Student: The target is a lipoprotein, possibly just one domain of it. Its sequence is: MKSLRPRHALAAAVLMAALPSAHAWTRISCDLSGTVANPPVQMRQYRTDGTEVSHLLFRLNVKAADIPEGARADTDCTEFVDRQIDVALDGADMAAVRKGKPLKLRYRYDESLGEARATRFELAR

The starting minibinder, 91 residues long, is: RKLTEEEVEELVEFVTTMLKLMGLDAGPTPIRVPKPDRFNEDTYVLEFYMPYPDEDDPEVERSHRLRFVVHADDDLGDGYRVKMIYLDEEE

A model of the two together, with the target as the first chain:
């Protein structure tokens, strides 16, 4: 037993962790087009250090979903089509989003950022 | 302007959903208290509870009250502005 755990067992664990799933973080990007389904909510949150964080919250009725240039070949964005999704944009002003108006977003999912930060939305040009 | 009862109900449902998505739904059921502010009748106050561990005894659970001060946006009435305030209980 001792001879199989020479040096630092960490080195052996690292080799075992080199298996496919250890470095295969899921990262997805989709370009979504749709219409804003509800009146947007601008939420201002005051953090304990006194800084203000602003979120723009709304629902999007997705009409189309495209695979962005440079996305992985196995990317599948069709699951968004004809769905209503909940969106939070950091720092966006209410003037950028209005109920009933068309809107384009980039959806990003990055598992390596942890579940709390894995999903992000950005306004698309 | 004043919110209708339907607008308040829709807003409460949406804010509750978004709190979960933003990772602020760590505990108990939100309490819906939709009433106009005493000094500004076109402003509404909603409150929710969020649990956290007690500072002196982490095995004891306390709750923040989250107060949301809400009013309709003037721009065509097409949105809401919300200020989120933590109301801590001192220990």
């Amino acid at each position: 037993m001792k001879s199989l755990r020479p040096r630092h067992a960490l080195a052996a664990a690292v080799l075992m962790a080199a298996l496919p799933s250890a470095h295969a973080w899921t990262r997805i990007s989709c370009d979504l087009s749709g219409t804003v389904a509800n009146p947007p909510v601008q939420m201002r949150q005051y953090r304990t250090d006194g800084t203000e964080v602003s979120h723009l919250l709304f629902r999007l009725n997705v009409k189309a979903a495209d695979i962005p240039e440079g996305a992985r070949a196995d990317t599948d964005c069709t699951e968004f089509v004809d769905r209503q999704i909940d969106v939070a944009l950091d720092g966006a002003d209410m003037a950028a989003v209005r109920k009933g108006k068309p809107l384009k977003l980039r959806y990003r999912y990055d598992e390596s950022l942890g579940e709390a930060r894995a999903t992000r939305f950005e306004l698309a040009r | 302007r004043k919110l209708t009862e339907e607008e308040v109900e829709e807003l409460v449902e949406f804010v509750t959903t978004m709190l979960k998505l933003m990772g602020l739904d760590a505990g108990p059921t939100p309490i819906r208290v939709p009433k106009p502010d005493r000094f500004n009748e076109d402003t509404y106050v909603l409150e929710f509870y969020m649990p956290y561990p007690d500072e002196d005894d982490p095995e004891v659970e306390r709750s923040h009250r989250l107060r949301f001060v809400v009013h309709a946006d003037d721009d065509l009435g097409d949105g809401y502005r919300v200020k989120m305030i933590y109301l801590d209980e001192e220990e």

What does the site look like?

Tutor: It is mostly beta strands, with nearby loops and a bit of helix. The binder's third strand pairs with target residues Pro40 to Arg44, while its first helix lies across target Val41, Leu57, Phe58, Arg59 and Asp86. Every verdict on binding rests on predicted structures, so poses and outcomes alike are computed, not measured.

Student: Does L76V/Y80I strengthen predicted binding? Binder Leu76, in a loop, grazes target Arg98. Binder Tyr80, on the third strand, packs against target Pro39 and Val41 and makes backbone hydrogen bonds with Pro40 and Gln42.

Tutor: No, predicted binding drops sharply, and no reliable pose emerges. Isoleucine may be a poor substitute for the broad ring, though either change could be responsible.

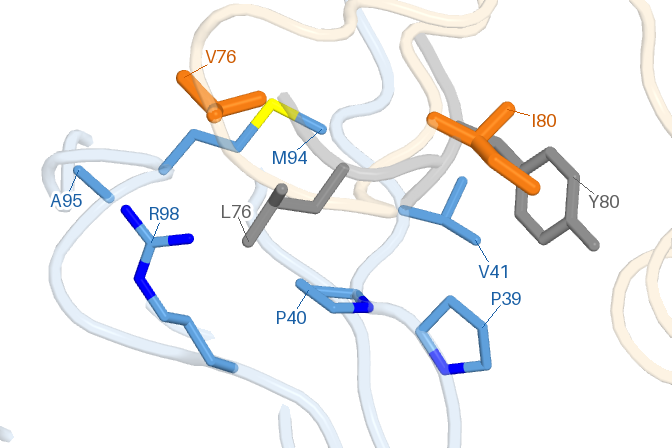
Y80I and L76V near target Pro39, Val41 and Arg98, with old side chains gray, new ones orange and target residues blue. The close-ups each come from a single predicted structure, whose polar contacts are dashed; the text counts only contacts that most of the models share.

Student: Is G79A/Y80L expected to make a better binder? Besides Tyr80, it replaces the binder's loop residue Gly79, which brushes target Pro39, Pro40 and Met94.

Tutor: No, a far worse one in the prediction, with no dependable placement. Leucine is hydrophobic too, so the ring's shape may matter.

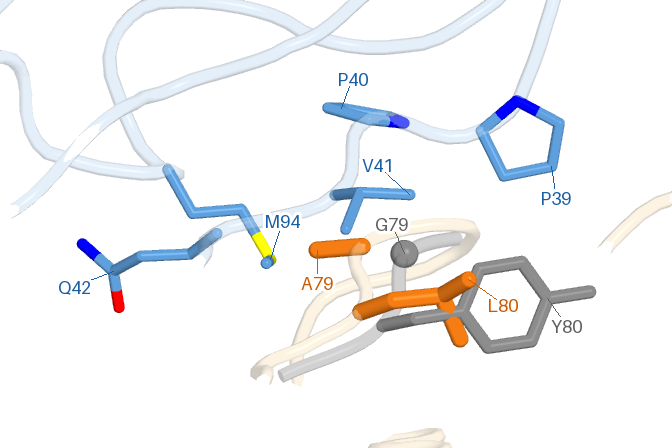
Y80L and G79A, laid onto the earlier pose, near target Pro39, Pro40 and Val41.

Student: How does D78S/Y80S compare with the best design so far? Binder Asp78, in the same loop, lightly touches target Pro39, Pro40 and Arg98.

Tutor: Its predicted affinity falls far short, and the pose is uncertain. Serine keeps a hydroxyl but presumably cannot cover target Pro39 and Val41 as tyrosine does.

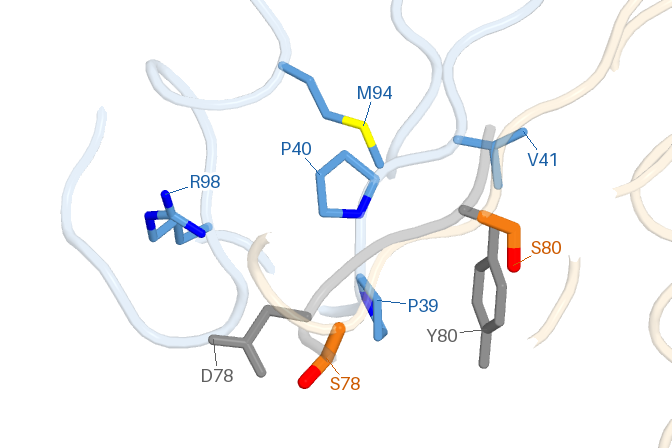
Y80S and D78S near target Pro39, Val41 and Arg98.

Student: Does E13A/D75E/G79A/K83D improve computed binding? Along with Gly79, it changes the binder's helical Glu13, salt-bridged to target Arg59; loop Asp75, with no steady contact; and strand Lys83, resting on target Tyr46.

Tutor: No, predicted binding stays about the same. Ala13 loses its salt bridge and Glu75 stays free, but Asp83 pairs with target Arg44 and Ala79 packs against target Pro40. Contacts with target Met43 and Met94 shift among binder residues. Gains and losses may cancel.

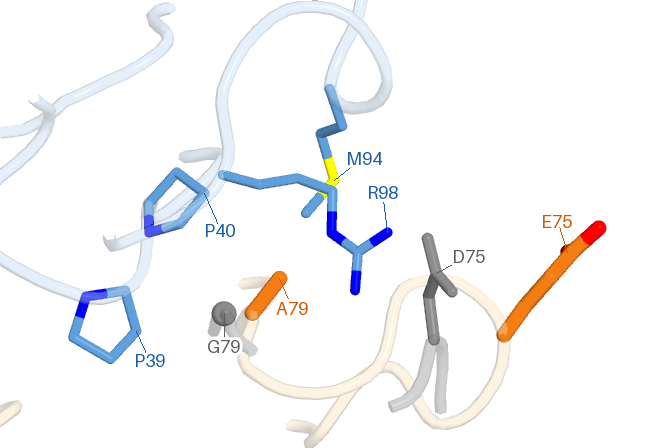
G79A and D75E near target Pro39, Pro40, Met94 and Arg98.

Student: Is T17S/D75G/D78Y/K83R modelled as a better binder? The position we haven't met is the binder's helical Thr17, which skims target Arg59 and Asp86.

Tutor: No, it is predicted to be much the same. Ser17 hydrogen-bonds to target Asp86, while binder Arg81 trades its hydrogen bond with target Gln42 for packing on Met94. Gly75, Tyr78 and Arg83 keep their predecessors' roles, suggesting tolerant positions.

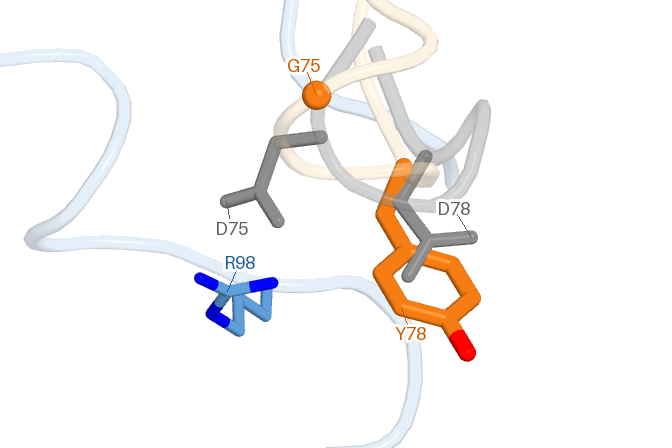
D78Y and D75G with target Arg98.

Student: How does T17A/L21F/D75N/D78N compare? Besides those familiar positions, it alters the binder's helical Leu21, which lies against target Asp86.

Tutor: It falls short in predicted affinity. Phe21 still meets target Asp86, Ala17 only grazes Arg59, and Asn75 stays free. Asn78 gains packing on target Pro40 and Arg98, as binder Arg81 does on Met94. These contacts don't explain the decline.

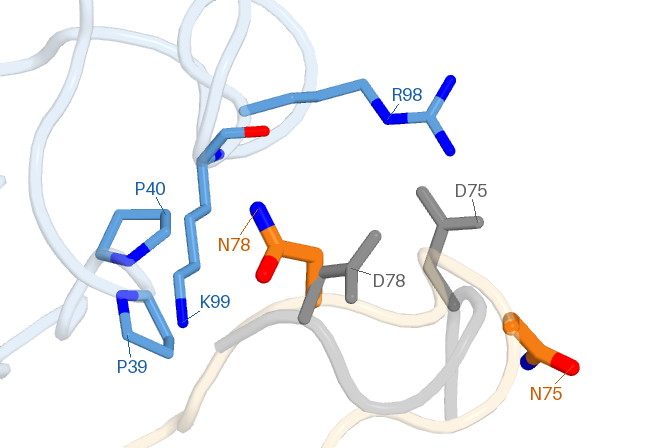
D78N and D75N near target Pro39, Pro40, Arg98 and Lys99.

Student: Is Y80N/V82W predicted to bind better? Like Tyr80, binder Val82 is on the paired strand. It packs against target Val41 and Met43, with backbone hydrogen bonds to Gln42 and Arg44.

Tutor: No, predicted binding is much weaker, without a trustworthy pose. Losing the tyrosine could suffice, and tryptophan may also crowd the paired strands.

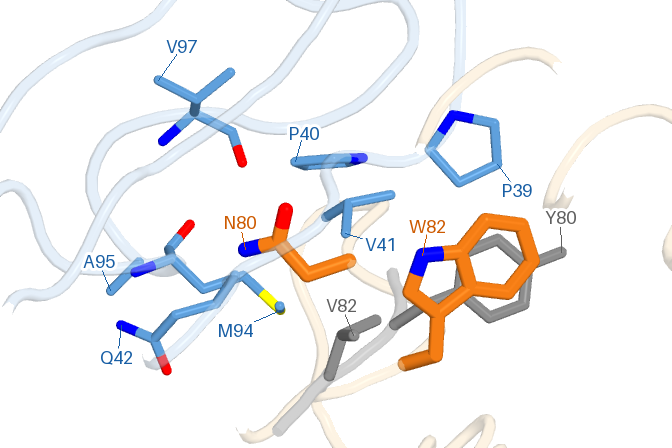
Y80N and V82W, laid onto the earlier pose, near target Pro39, Val41 and Gln42.

Student: Is M18S/L21F/L76S/K83R expected to make a better binder? We've seen the others, but the binder's helical Met18 packs against target Leu57, Asp86 and Ala88.

Tutor: No, a far worse one computationally, with no settled pose. Serine would leave target Leu57 less covered, a plausible cause that four simultaneous changes cannot establish.

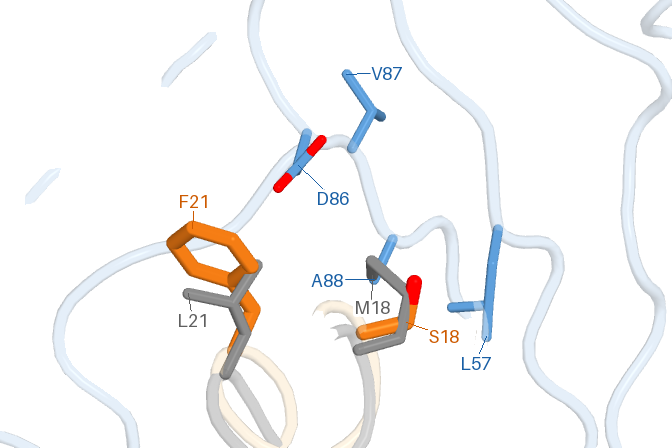
M18S and L21F near target Leu57, Asp86 and Ala88.

Student: How does R81L/M84K compare? On the paired strand, binder Arg81 hydrogen-bonds to target Gln42, and binder Met84 packs against target Met43 and Gln45, with a backbone bond to Arg44.

Tutor: Its predicted affinity is lower. Leu81 packs against target Gln42 and Arg44, but Lys84 holds no steady contact. A charge may be unwelcome beside target Met43, loosening this end of the strand.

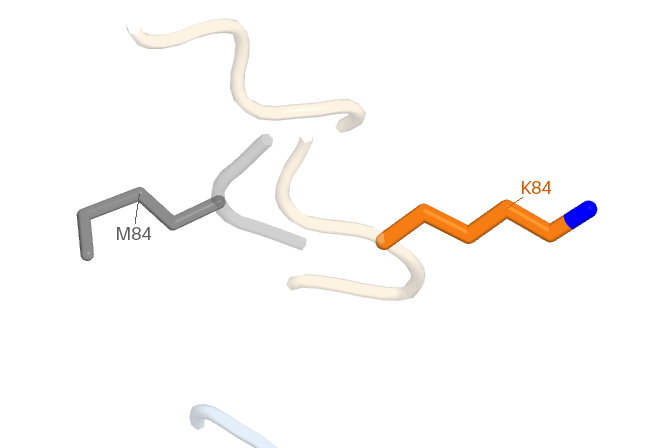
M84K, with the old binder laid onto the new pose and no target residue close enough to draw.

Student: Does F14S/G79Y help modelled binding? It alters Gly79 and the binder's helical Phe14, which sits against target Val41, Leu57, Phe58 and Arg59.

Tutor: No, predicted binding plunges, and the placement is unreliable. Serine would probably leave a largely hydrophobic patch unfilled, although the bulky Tyr79 could contribute.

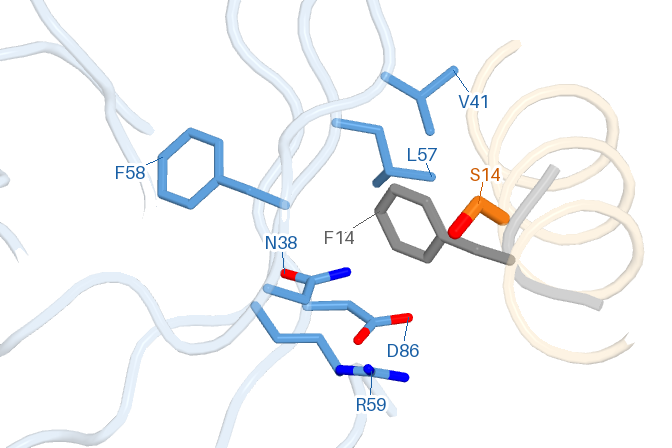
F14S near target Val41, Leu57, Phe58 and Arg59.

Student: Is L21A/D75N/R81K/Y86Q computed to be a better binder? Besides Leu21, Asp75 and Arg81, it replaces binder Tyr86, a strand residue hydrogen-bonded to target Gln45.

Tutor: No, it is predicted to be worse. Gln86 and Asn75 make no steady contact, Ala21 only grazes target Arg7, and Lys81 rests on target Met94 instead of bonding to Gln42. Losing two hydrogen bonds along the strand may be the cost.

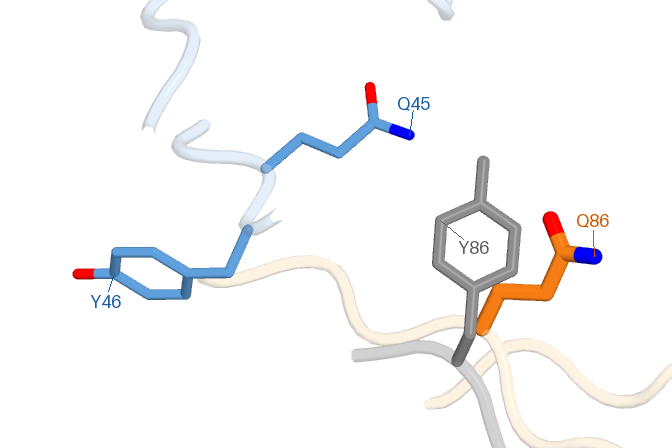
Y86Q near target Gln45 and Tyr46.

Student: How does L11M/M22R compare? In the binder's helix, Leu11 just reaches target Val41, and Met22 packs against target His55.

Tutor: It falls far short in predicted affinity, with no convincing pose. Arginine may be hard to accommodate there, or replacing Leu11 may disturb how the helix sits.

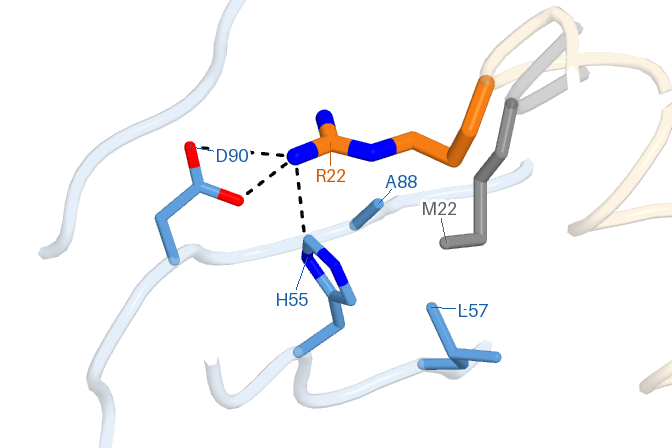
M22R near target His55, Leu57, Ala88 and Asp90.

Student: Is F14L/D73F expected to improve binding? It changes Phe14 and the binder's loop residue Asp73, which lies against target Met94.

Tutor: No, predicted binding is much weaker, and the pose is unresolved. Even hydrophobic leucine may not fill the ring's place, though Phe73 could also be at fault.

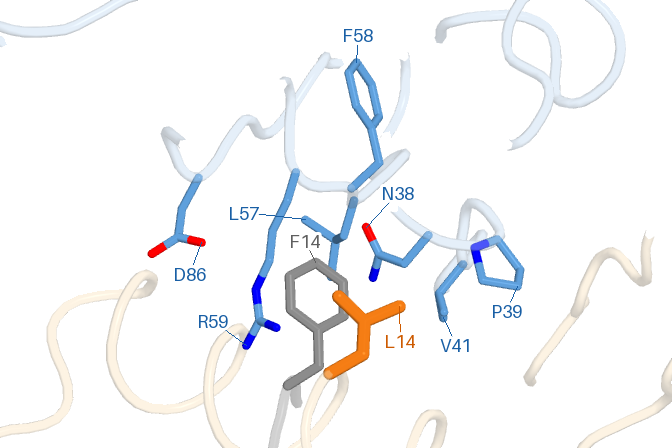
F14L near target Val41, Leu57, Phe58 and Arg59.

Student: Does L11E/Y80H make a better binder in the prediction? Both old residues touch target Val41, Leu11 only lightly.

Tutor: No, it is modelled as a far worse one, lacking a credible pose. Histidine is aromatic but smaller and more polar than tyrosine, and Glu11 puts a charge near hydrophobic surface. Either could hurt.

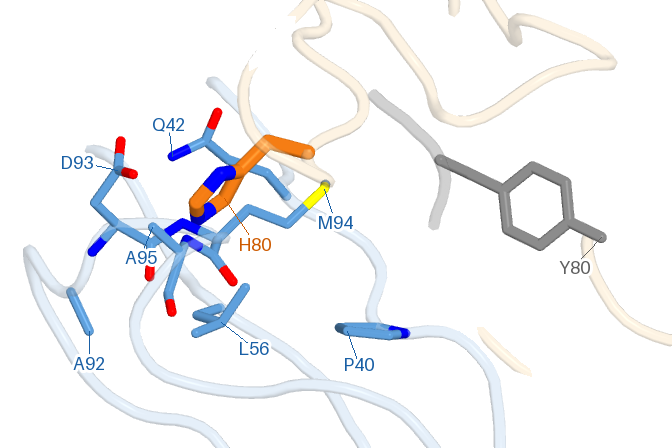
Y80H, laid onto the earlier pose, near target Pro40, Gln42 and Met94.

Student: How does D73N/V82W compare, replacing the aspartate on target Met94 and the valine on target Val41 and Met43?

Tutor: Its predicted affinity is far lower, with no firm placement. Tryptophan now accompanies a collapse even with Tyr80 intact, which suggests position 82 has little room.

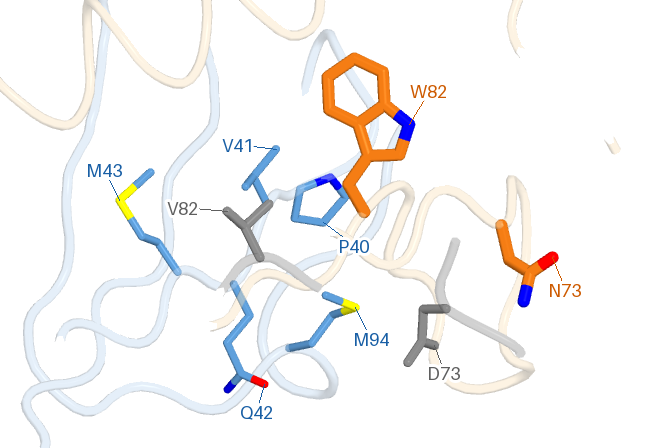
V82W and D73N, laid onto the earlier pose, near target Val41, Met43 and Met94.

Student: Is D73I/V82D, at those same positions, expected to bind better?

Tutor: No, it is predicted to bind worse. Ile73 has no steady contact. Asp82 merely brushes target Val41, Gln42 and Met94 and loses the backbone bonds, while binder Arg81 loses its bond to target Gln42. Burying a charge there probably disrupts strand pairing.

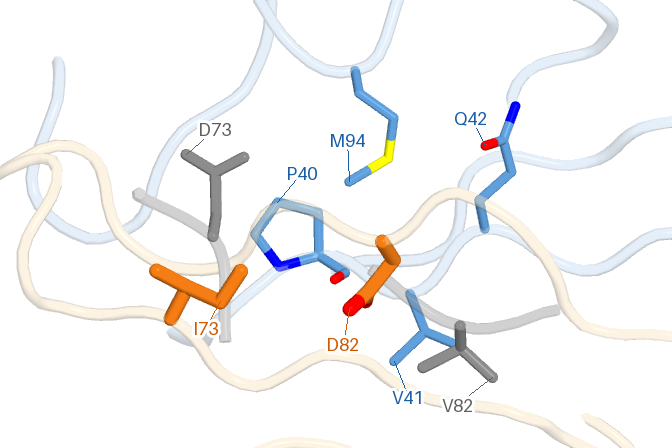
V82D and D73I, with the old binder laid onto the new pose, near target Val41, Gln42 and Met94.

Student: Is L21A/V82A modelled as a better binder? It shortens the leucine on target Asp86 and the valine on target Val41 and Met43.

Tutor: Yes, it is predicted to be, and it becomes the best design so far. Ala21 makes no steady contact. Ala82 gives up side-chain packing but keeps both backbone bonds, and binder Leu76 now packs against target Arg98. A small, uncharged residue may let the strands settle together, though neither change is tested alone.

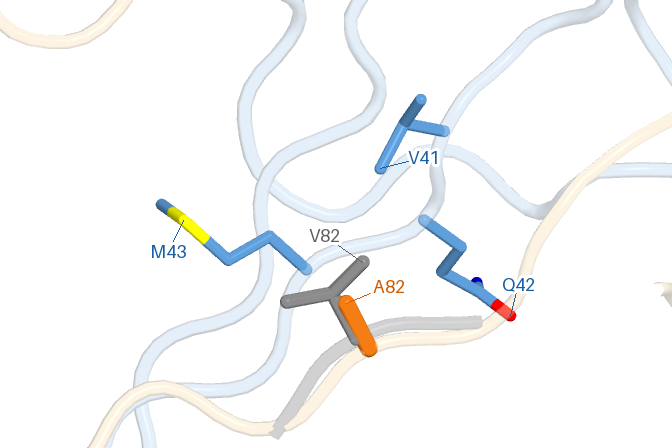
V82A near target Val41, Gln42 and Met43.

Student: With both alanines carried forward, how does L11V/Y86H compare? Here binder Leu11 grazes target Val41, and binder Tyr86 only grazes target Gln45.

Tutor: It falls far short in predicted affinity. Val11 loses its contact, and His86 lightly touches target Gln45 and Tyr46. Such small shifts don't explain the drop, but every candidate replacing Leu11 has fared badly, so it may support the binder's own fold.

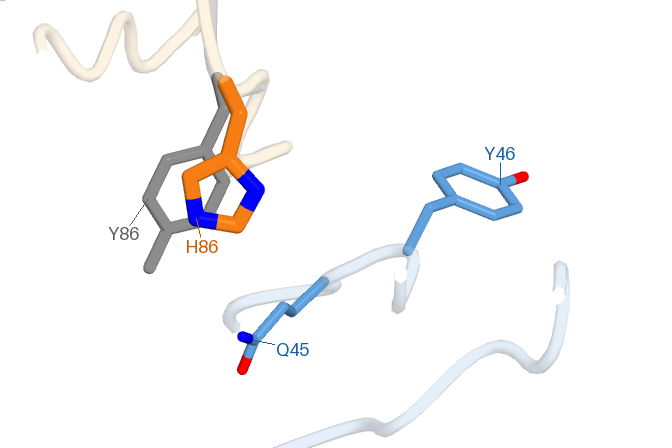
Y86H near target Gln45 and Tyr46.

Student: Does M22F/F68M/D73S/G79M strengthen computed binding? In the best design so far, binder Met22 packs against target Met43, and Phe68, on the second strand, against target Val41 and Met43. Binder Asp73 rests on target Met94, while Gly79 brushes Pro39, Pro40 and Met94.

Tutor: Yes, predicted binding goes up, and all four changes are kept. Met79 packs against target Pro40 and Met94, while Met68 and binder Leu19 meet target Met43. Phe22 and Ser73 have no steady contact, and binder Leu76 loses its packing on target Arg98. A flexible, nonpolar methionine plausibly covers surface that glycine left bare, but the credit belongs to the whole set.

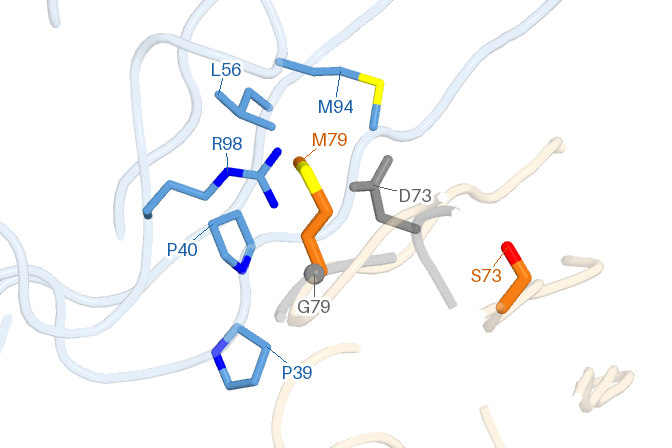
G79M and D73S near target Pro39, Pro40, Met94 and Arg98.

Student: Which design is best overall?

Tutor: That one, combining L21A/V82A with M22F/F68M/D73S/G79M. It is predicted to bind better than the start, with a confidently modelled interface. Its sequence is: RKLTEEEVEELVEFVTTMLKAFGLDAGPTPIRVPKPDRFNEDTYVLEFYMPYPDEDDPEVERSHRLRMVVHASDDLGDMYRAKMIYLDEEE

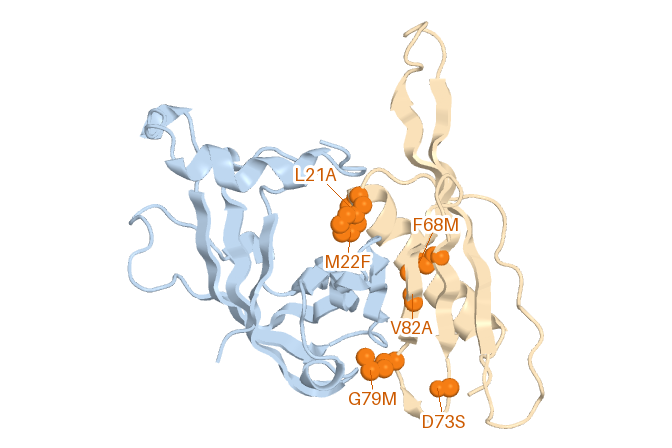
The final complex, target pale blue and binder pale orange, with side chains that differ from the start as orange spheres.

Student: So what does this target want from a binder?

Tutor: The predictions favor a strand whose positions 80, 82 and 84 make backbone bonds with target Pro40, Gln42 and Arg44. They favor tyrosine at 80 over target Pro39 and Val41, a small uncharged residue at 82, and methionine at 84 beside target Met43. In the helix, they favor Phe14 on target Val41, Leu57 and Phe58, with Met18 beside it and Leu11 retained.

The best design adds nonpolar cover from Met79 on target Pro40 and Met94, and from Leu19 and Met68 on target Met43. It also keeps Glu13 paired with target Arg59 and Arg81 bonded to target Gln42, though candidates losing either can hold level. Binder positions 75, 78 and 83 appear tolerant.

The predictions argue against replacing the rings at 14 and 80, putting tryptophan or aspartate at 82, or introducing a charge at 11, 22 or 84. Because the changes always come in groups, each preference is an inference.